User: The target is a DUF4188 domain-containing protein from Actinomycetes.

Target sequence: MAENGEPIAVLLIGMRVNKWRSPQHWLPVFFAMPRMLRALRADPESGLLGYRILWGPWFGQVTVVQYWRRAGDIRAFSHAEDLTHRPAQDAFAARFGRSKGAVGIWHEMLSVRAGAYQCLYGDMPPIGIGAIRGLDPAMSRPDGVGYIKGEDPELAALIK

Starting minibinder: LISDKEAFGFFSFLISVSLDTKGKKLIESKDGKRKFYVENNFDDVDEEKSKEAQERIKKALNKD

The two are predicted to dock like this:
Amino acid sequence: MAENGEPIAVLLIGMRVNKWRSPQHWLPVFFAMPRMLRALRADPESGLLGYRILWGPWFGQVTVVQYWRRAGDIRAFSHAEDLTHRPAQDAFAARFGRSKGAVGIWHEMLSVRAGAYQCLYGDMPPIGIGAIRGLDPAMSRPDGVGYIKGEDPELAALIK
Amino acid sequence: LISDKEAFGFFSFLISVSLDTKGKKLIESKDGKRKFYVENNFDDVDEEKSKEAQERIKKALNKD
Repeated sequence: MAENGEPIAVLLIGMRVNKWRSPQHWLPVFFAMPRMLRALRADPESGLLGYRILWGPWFGQVTVVQYWRRAGDIRAFSHAEDLTHRPAQDAFAARFGRSKGAVGIWHEMLSVRAGAYQCLYGDMPPIGIGAIRGLDPAMSRPDGVGYIKGEDPELAALIK
Repeated sequence: LISDKEAFGFFSFLISVSLDTKGKKLIESKDGKRKFYVENNFDDVDEEKSKEAQERIKKALNKD
């Protein structure tokens, strides 16, 4: 399916409060997450397709799941060669250094080839990929179940 | 409480240095108390950019 045959990139990025008694170090990171996403959503050329903010499993942890058109757009965002991105990166690096481990940060980036993902939404509206790419009309049913069927033979063999 | 620029700096730094670091690297502060682990299996990474990215991480870990 052309709509479900497009590749997608997924970026998981998160923070962990290590020293909760040092809010001067972790609060700025906590507020940076929604501000960055708001700025990217305002840029139609960014390649960001959507995101979700997740709390947990522990109070001091926040994860953002980001859906991007392709991994190359994430690289372009991070590697903008103009002067505004590099000074901002250096300012954060200094802040991260001064935090002395009060906040931990992590991310994972996945580049998913066309057809290598599957989604299911039972008794709920689509979220994530389903909201971004739409449901497969051939797999959607009147009983309220919607799917995105992967075209990868191995993935397709796992779906009944 | 923080500017859009500061938020961009936070995430663009992390993504930039991790994408530019080739392979599996453990970067430590001089005192060994702070560590950054990067695993990058993308294959389009320039060696000189990888060295620069690792130095940027190490500088950040040692910043006082």

All structures and binding outcomes here are computer predictions, not measurements.

The first step is E6D, in the binder's first helix, where E6 only grazes target R95. Is the variant a stronger or weaker binder than the start?

Expert: Weaker, by prediction, so E6 stays. D6 makes no lasting contact, and binder S16 and D20 lose their packing against target S78 and H79. Aspartate keeps the charge but may be too short to reach the arginine.

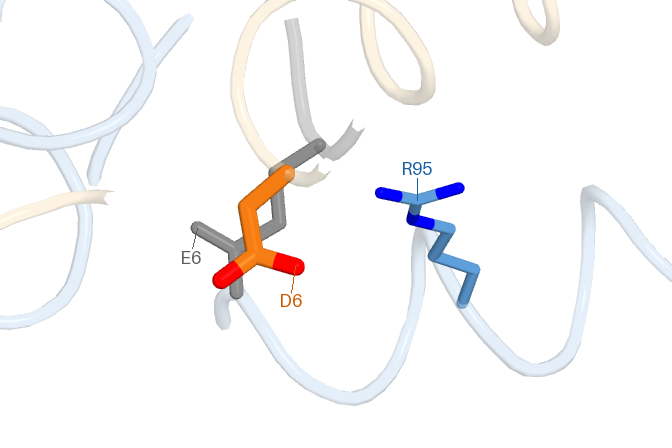
E6D near target R95, with the old side chain gray, the new one orange and target residues blue. Throughout, dashed lines are the polar contacts of just the one model drawn; the description keeps to bonds found in a majority of the models.

User: In the same helix, G9 lightly brushes target A88, Q89 and F92. Is the G9A variant a stronger binder?

Expert: No, it is predicted to bind about as well, and is not kept. The new methyl meets target A88, but binder S12 and L14 lose packing with target Q89 and F92, perhaps cancelling the gain.

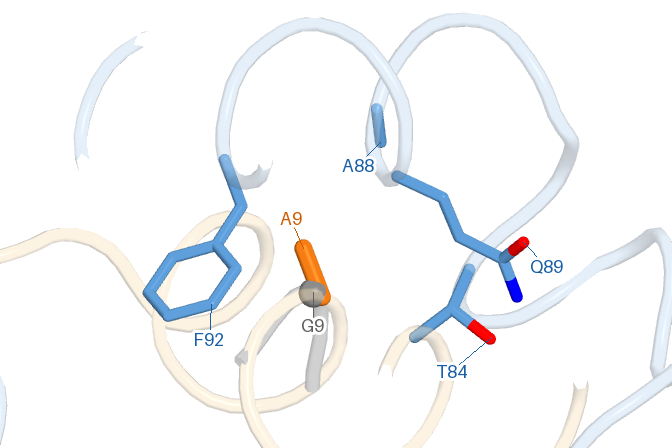
G9A beside target T84, A88, Q89 and F92.

User: A7L and F11L come together in the first helix. A7 rests against target A32, R35 and M36, and F11 against target I13, A32, M33 and M36. Is the pair harmful or helpful to the complex?

Expert: Harmful, in the model, so both are dropped. Binder L7 keeps the alanine's partners, while the leucine at 11 touches target I13, M36 and F77. Binder I2, F10 and L14 shed some contacts, though I15 gains target L11. The reshaped helix face may fit this hydrophobic surface less well.

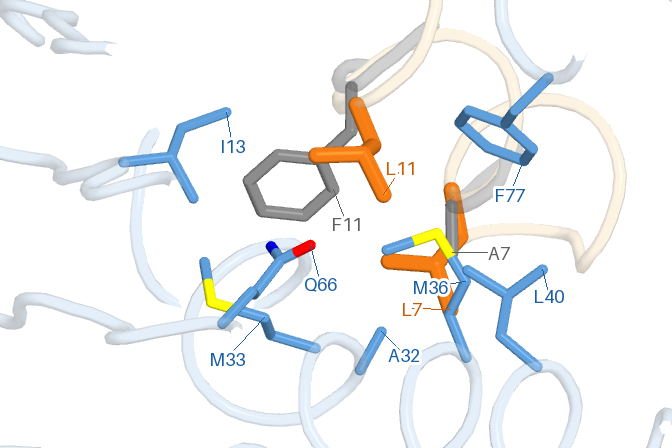
A7L and F11L among target I13, A32, M33, M36 and F77.

User: Next are F13Q in the first helix and L61M in the second. F13 lies against target Q89, F92 and A93, while L61 skims target F96. Stronger or weaker?

Expert: Far weaker, by prediction, and neither is kept. The binder can no longer be placed reliably on the target. Trading a well-packed ring for a polar amide is the likelier cause, though this step cannot separate the edits.

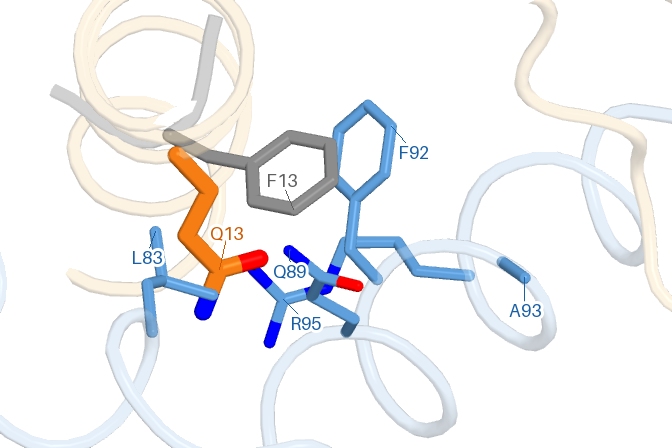
F13Q with target Q89, F92 and A93.

User: This step combines F10Y, L19S, R34Q and E52Y. In the first helix, F10 contacts target V29, A32, F92 and I105, and L19 contacts target R75, H79 and M109. Loop residue R34 hydrogen-bonds to the target backbone at F96 and G97, and second-helix E52 pairs with target R86. Is this a stronger binder?

Expert: No, computed binding is about the same, so the start stands. Y10 loses target I105 but adds P28 and a hydrogen bond to R95. S19 hardly reaches the target, Q34 gives up the backbone bonds, and Y52 replaces the salt bridge with a hydrogen bond. Gains and losses may balance.

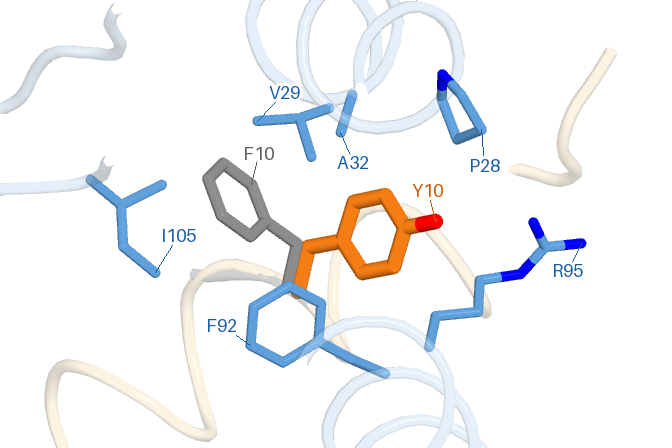
F10Y amid target P28, V29, A32, F92, R95 and I105.

User: F8, in the first helix, leans on target A39 and F77. Is F8Y harmful or helpful?

Expert: Neither; it is modelled as roughly neutral and is left out. Y8 touches target M36, F77, H85 and A88 and hydrogen-bonds to the F77 backbone. That bond may only repay the cost of taking the hydroxyl out of water.

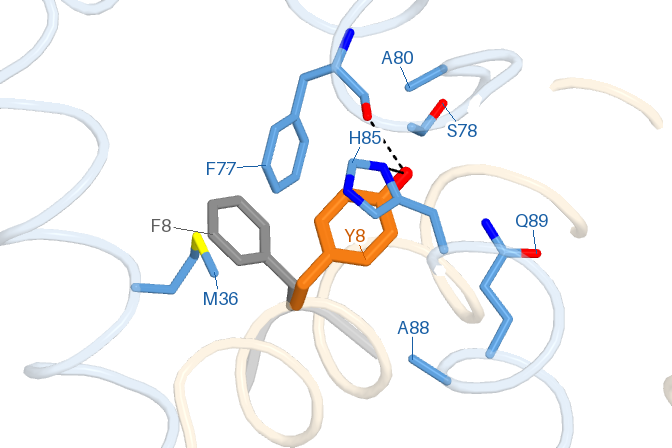
F8Y with target M36, F77, H85 and A88.

User: F13V changes only the ring that meets target Q89, F92 and A93. Is it stronger or weaker than the best design so far?

Expert: Far weaker in the prediction, so F13 stays. No dependable bound arrangement emerges. Being hydrophobic is apparently not enough here: valine, like glutamine, lacks the broad aromatic face.

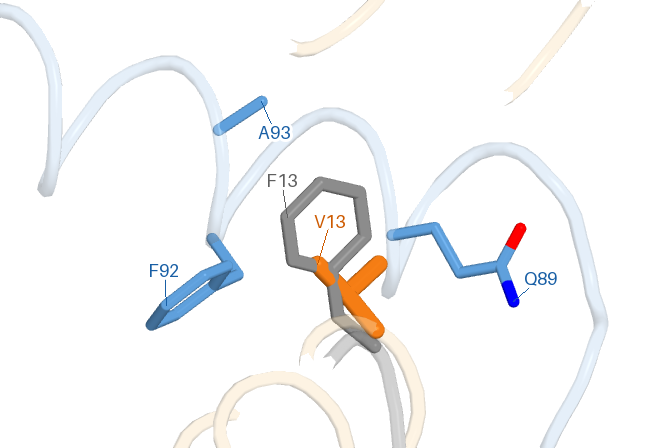
F13V facing target Q89, F92 and A93.

User: F8T with F10M replaces two first-helix rings. F8 touches target A39 and F77, and F10 touches target V29, A32, F92 and I105. Is this variant a stronger binder?

Expert: Yes, it is predicted to be stronger and becomes the best design so far. T8 retains target F77, and M10 retains target V29, A32 and F92. The contacts do not explain the gain, and neither edit can be credited alone.

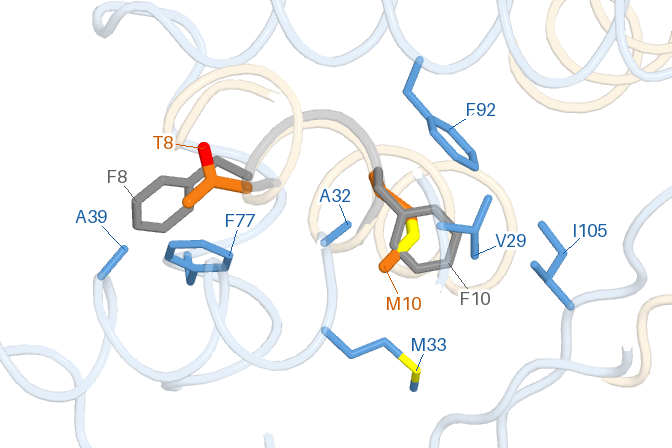
F8T and F10M with target V29, A32, A39, F77 and F92.

User: On that design, E6 forms a salt bridge with target R95, and G9 still grazes target A88, Q89 and F92. Is E6R with G9S harmful or helpful?

Expert: Very harmful, by prediction, and both are discarded. With no trustworthy complex to inspect, the reason is a guess: R6 may repel target R95, while serine may crowd the close approach that glycine allows.

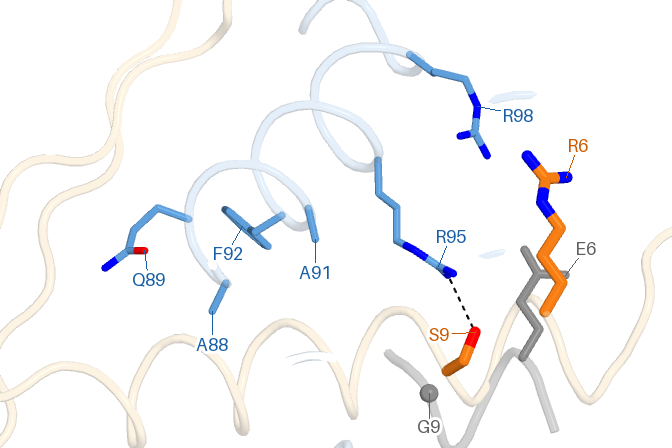
E6R and G9S near target A88, Q89, F92, R95 and R98.

User: E6K alters the same partner of target R95, and D64L changes the binder's tail, which just brushes target R98 and K100. Stronger or weaker together?

Expert: Weaker, as modelled, so neither is kept. K6 puts a positive charge beside target R95, while L64 remains peripheral. Turning attraction into repulsion is the plausible cause, and fits the result with arginine.

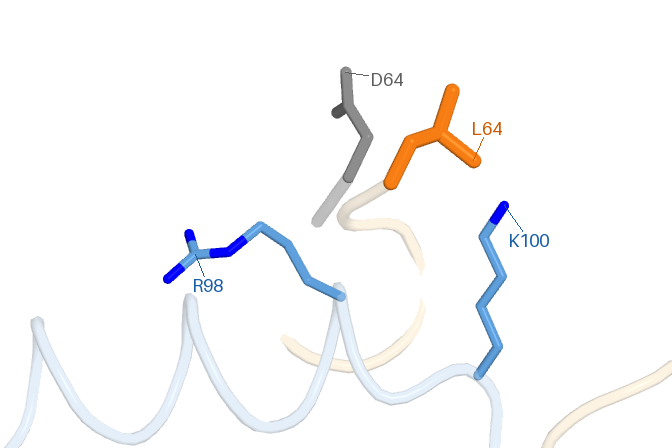
D64L beside target R98 and K100.

User: Now F11Y and S12T, in the first helix. F11 contacts target I13 and M36, while S12 sits against target F77 and S78 and hydrogen-bonds to Q89. Is this a stronger binder?

Expert: No, it is expected to bind about as well and is not carried forward. Both new residues keep the old partners, suggesting that the extra hydroxyl and methyl fit but add little.

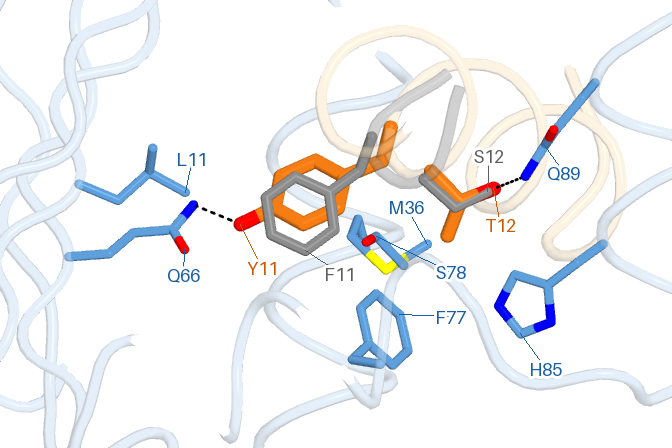
F11Y and S12T with target M36, F77, S78 and Q89.

User: Further along that helix, D20 touches and hydrogen-bonds to target H79. Is D20L harmful or helpful to the complex?

Expert: Helpful, by prediction, and it joins the best design so far. L20 lies against target E81. Binder K5 gains target A88, and E6 gains packing with target A91 and R95, although binder F11, L14 and S16 lose some contacts. Removing a negative charge near target E81 may help, as may leucine's greater preference for helices.

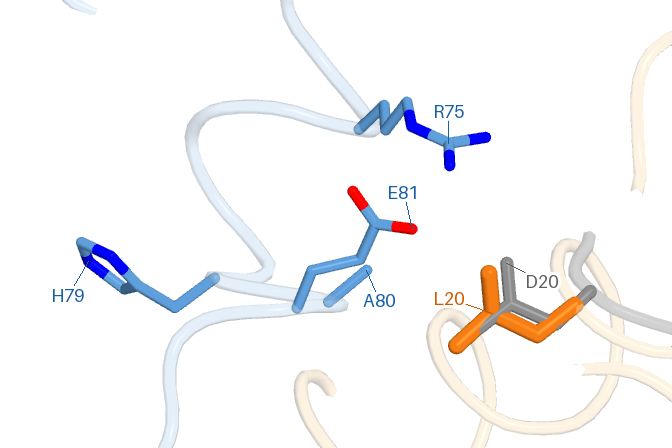
D20L near target R75, H79, A80 and E81.

User: Binder T8 now has no consistent contact with the target. Is the T8E variant stronger or weaker?

Expert: Neither; predicted binding is about on par, so T8 stays. E8 reaches target A88 and binder L14 regains target F92, apparently too little to matter.

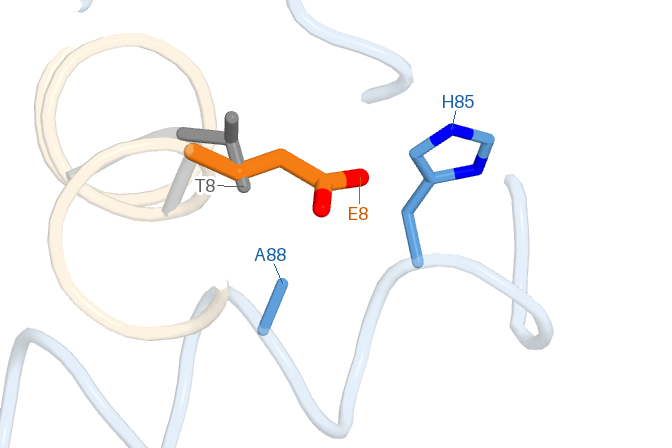
T8E next to target H85 and A88.

User: M10 currently nestles against target A32, M33 and F92. Does M10F, which restores the original residue, make a stronger binder?

Expert: No, the model makes it weaker, and M10 stays. The ring contacts target V29, A32, F92 and I105, as at the start, and misses M33. In this setting, flexible methionine may settle better than the ring does.

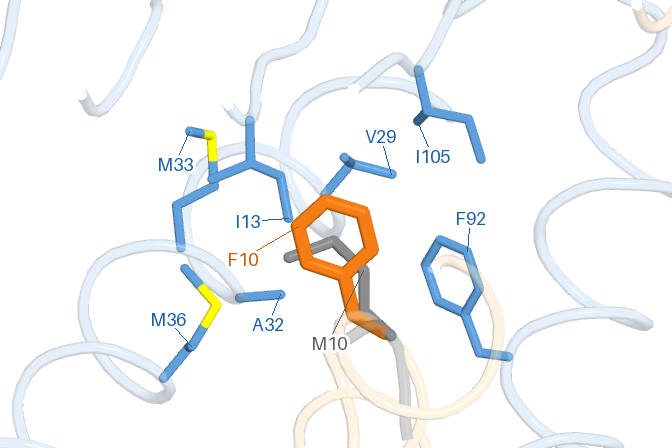
M10F among target V29, A32, M33, F92 and I105.

User: D4T, K5V, F11T and F13S all fall in the first helix. D4 forms a salt bridge with target R35, and K5 lies along target P87, A88 and A91. F11 meets target L11, M36, F77 and S78, and F13 meets target Q89, F92 and A93. Harmful or helpful?

Expert: Severely harmful, as computed, and all are dropped. The binder finds no convincing position. Swapping both rings for small polar groups probably strips much of the hydrophobic interface. The earlier F13V result suggests that losing F13 could be enough.

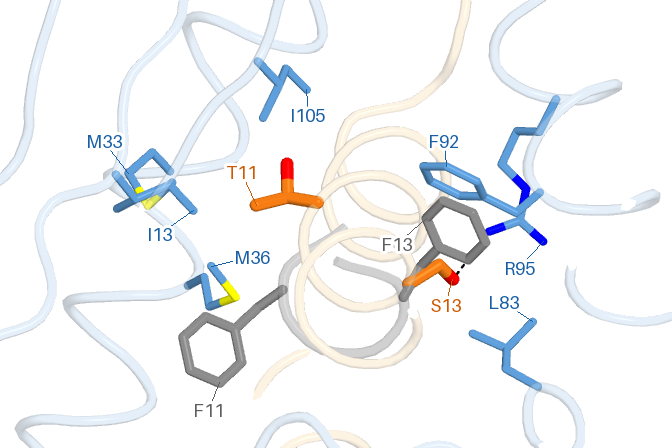
F11T and F13S with target I13, M33, M36 and F92.

User: L1M and K63E sit in loops at opposite ends of the chain. L1 makes a backbone hydrogen bond with target R95, and K63 rests on target A94 and G97. Stronger or weaker?

Expert: Weaker, by prediction, so the pair is set aside. M1 has no stable contact, while E63 keeps the lysine's partners and adds a backbone hydrogen bond with target K100. Loosening the N-terminus may be the cost, but neither edit is isolated.

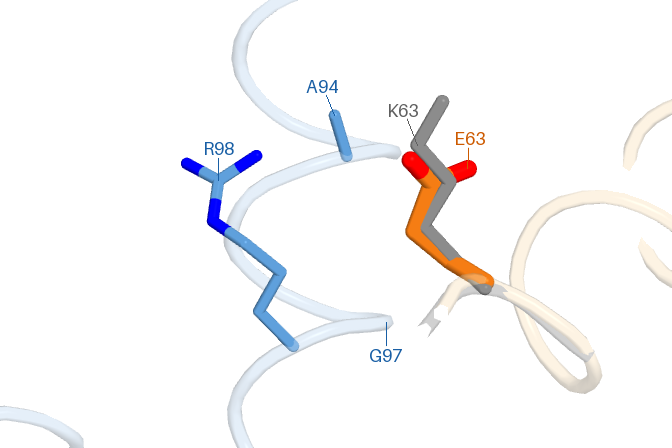
K63E near target A94, G97 and R98.

User: This step combines T8E, M10F, K49I and K63E. T8 has no lasting partner, and M10 touches target A32, M33 and F92. K49, in the second helix, forms a salt bridge with target E81, and K63 touches target A94 and G97. Is this a stronger binder?

Expert: Yes, it is predicted to be stronger, and all four edits enter the best design so far. F10 now sits among target I13, M15, A32, M33, M36 and F92. E8 meets target A88, I49 makes no persistent contact, and E63 keeps the same neighbours. Binder L14 also gains target I13, and binder D43 pairs with target R75.

The ring seems to lodge deeper in the hydrophobic pocket, which could explain the gain. Yet M10F alone is unfavorable, T8E alone is neutral and K49I is untested by itself, so the credit belongs to the combination.

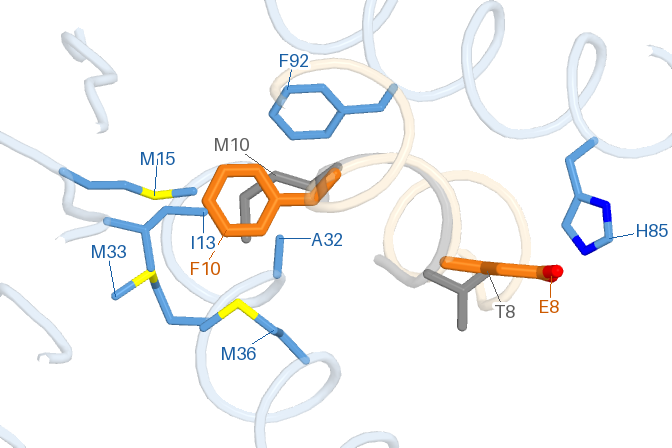
M10F and T8E with target I13, M15, A32, M33, M36, H85 and F92.

User: F10I replaces that ring, now surrounded by target I13, M15, A32, M33, M36 and F92. Is it harmful or helpful?

Expert: Very harmful in the model, so F10 stays. I10 reaches only target F92. Binder S16 loses its hydrogen bond to target Q89, and D43 its salt bridge to target R75. Isoleucine branches near the backbone and probably lacks the reach of phenylalanine or methionine.

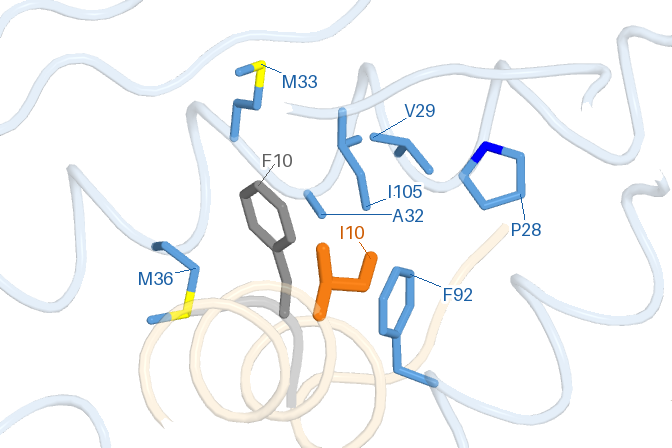
F10I with target A32, M33, M36 and F92.

User: Next come I2V, E8Q, E52N and A60V. Loop residue I2 touches target P28, F31 and A32, and E8 touches target A88. In the second helix, E52 pairs with target R86 and A60 meets target A93. Stronger or weaker than the best design so far?

Expert: Weaker, by prediction, and none is kept. V2 loses target F31 but gains a backbone hydrogen bond with R35. Q8 shifts to target F77, N52 holds target R86 by only a hydrogen bond, and V60 stays on target A93. Binder K5 and E6 also slip off target A91. The lost salt bridge and packing may outweigh the new contacts, though no single edit can be blamed.

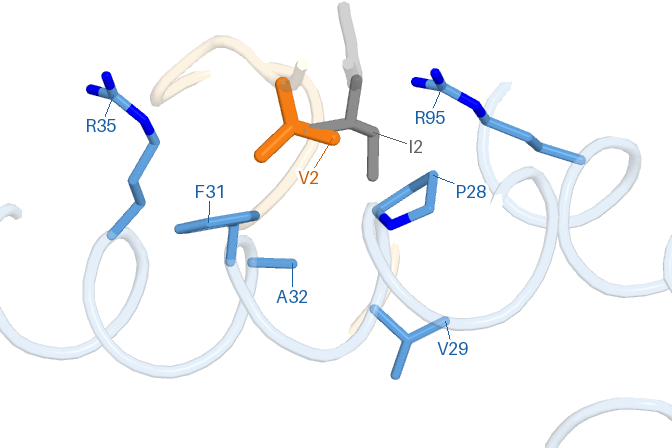
I2V beside target P28, F31, A32 and R35.

User: Which design is best overall, and what does this target want from a binder?

Expert: The best is the one from the step combining T8E, M10F, K49I and K63E, and it is predicted to bind far better than the start. Its net edits are F8E, D20L, K49I and K63E, with position 10 back to phenylalanine.

Final sequence: LISDKEAEGFFSFLISVSLLTKGKKLIESKDGKRKFYVENNFDDVDEEISKEAQERIKKALNED

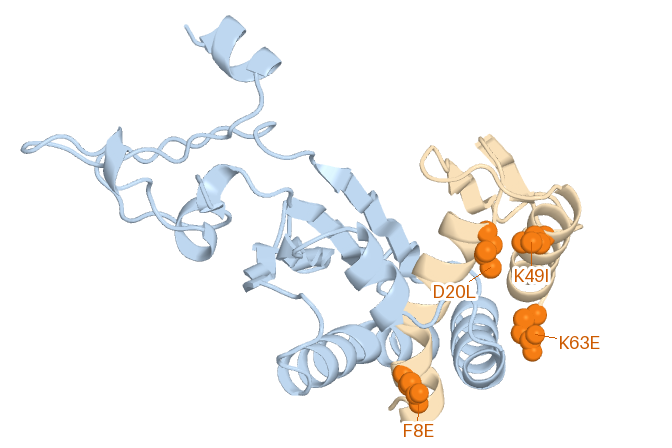
The whole final complex, with the target pale blue, the binder pale orange and side chains that differ from the start as orange spheres.

The predictions favor a first helix that presents large hydrophobic side chains at 10, 11 and 13. Position 10 needs reach into the pocket around target M33 and F92, from phenylalanine or methionine depending on the rest of the binder. Position 11 suits phenylalanine or tyrosine against target M36, and position 13 suits phenylalanine against target Q89, F92 and A93. Leucine is preferred to aspartate at 20, while position 8 tolerates varied side chains and needs no ring.

Around that core, the favored design sets acidic residues against the target's arginines: binder D4 with R35, E6 with R95 and R98, D43 with R75, and E52 with R86. Of these, only E6 is tested alone. A small hydroxyl side chain at binder position 12 keeps a hydrogen bond to target Q89.

The predictions disfavor short branched residues at 10 or 13 and a shorter acid at 6. Combined edits also argue against a positive charge at 6 and against removing the ring at 11. An edit's value can change with its companions, as M10F shows, and added contacts alone do not ensure better predicted binding.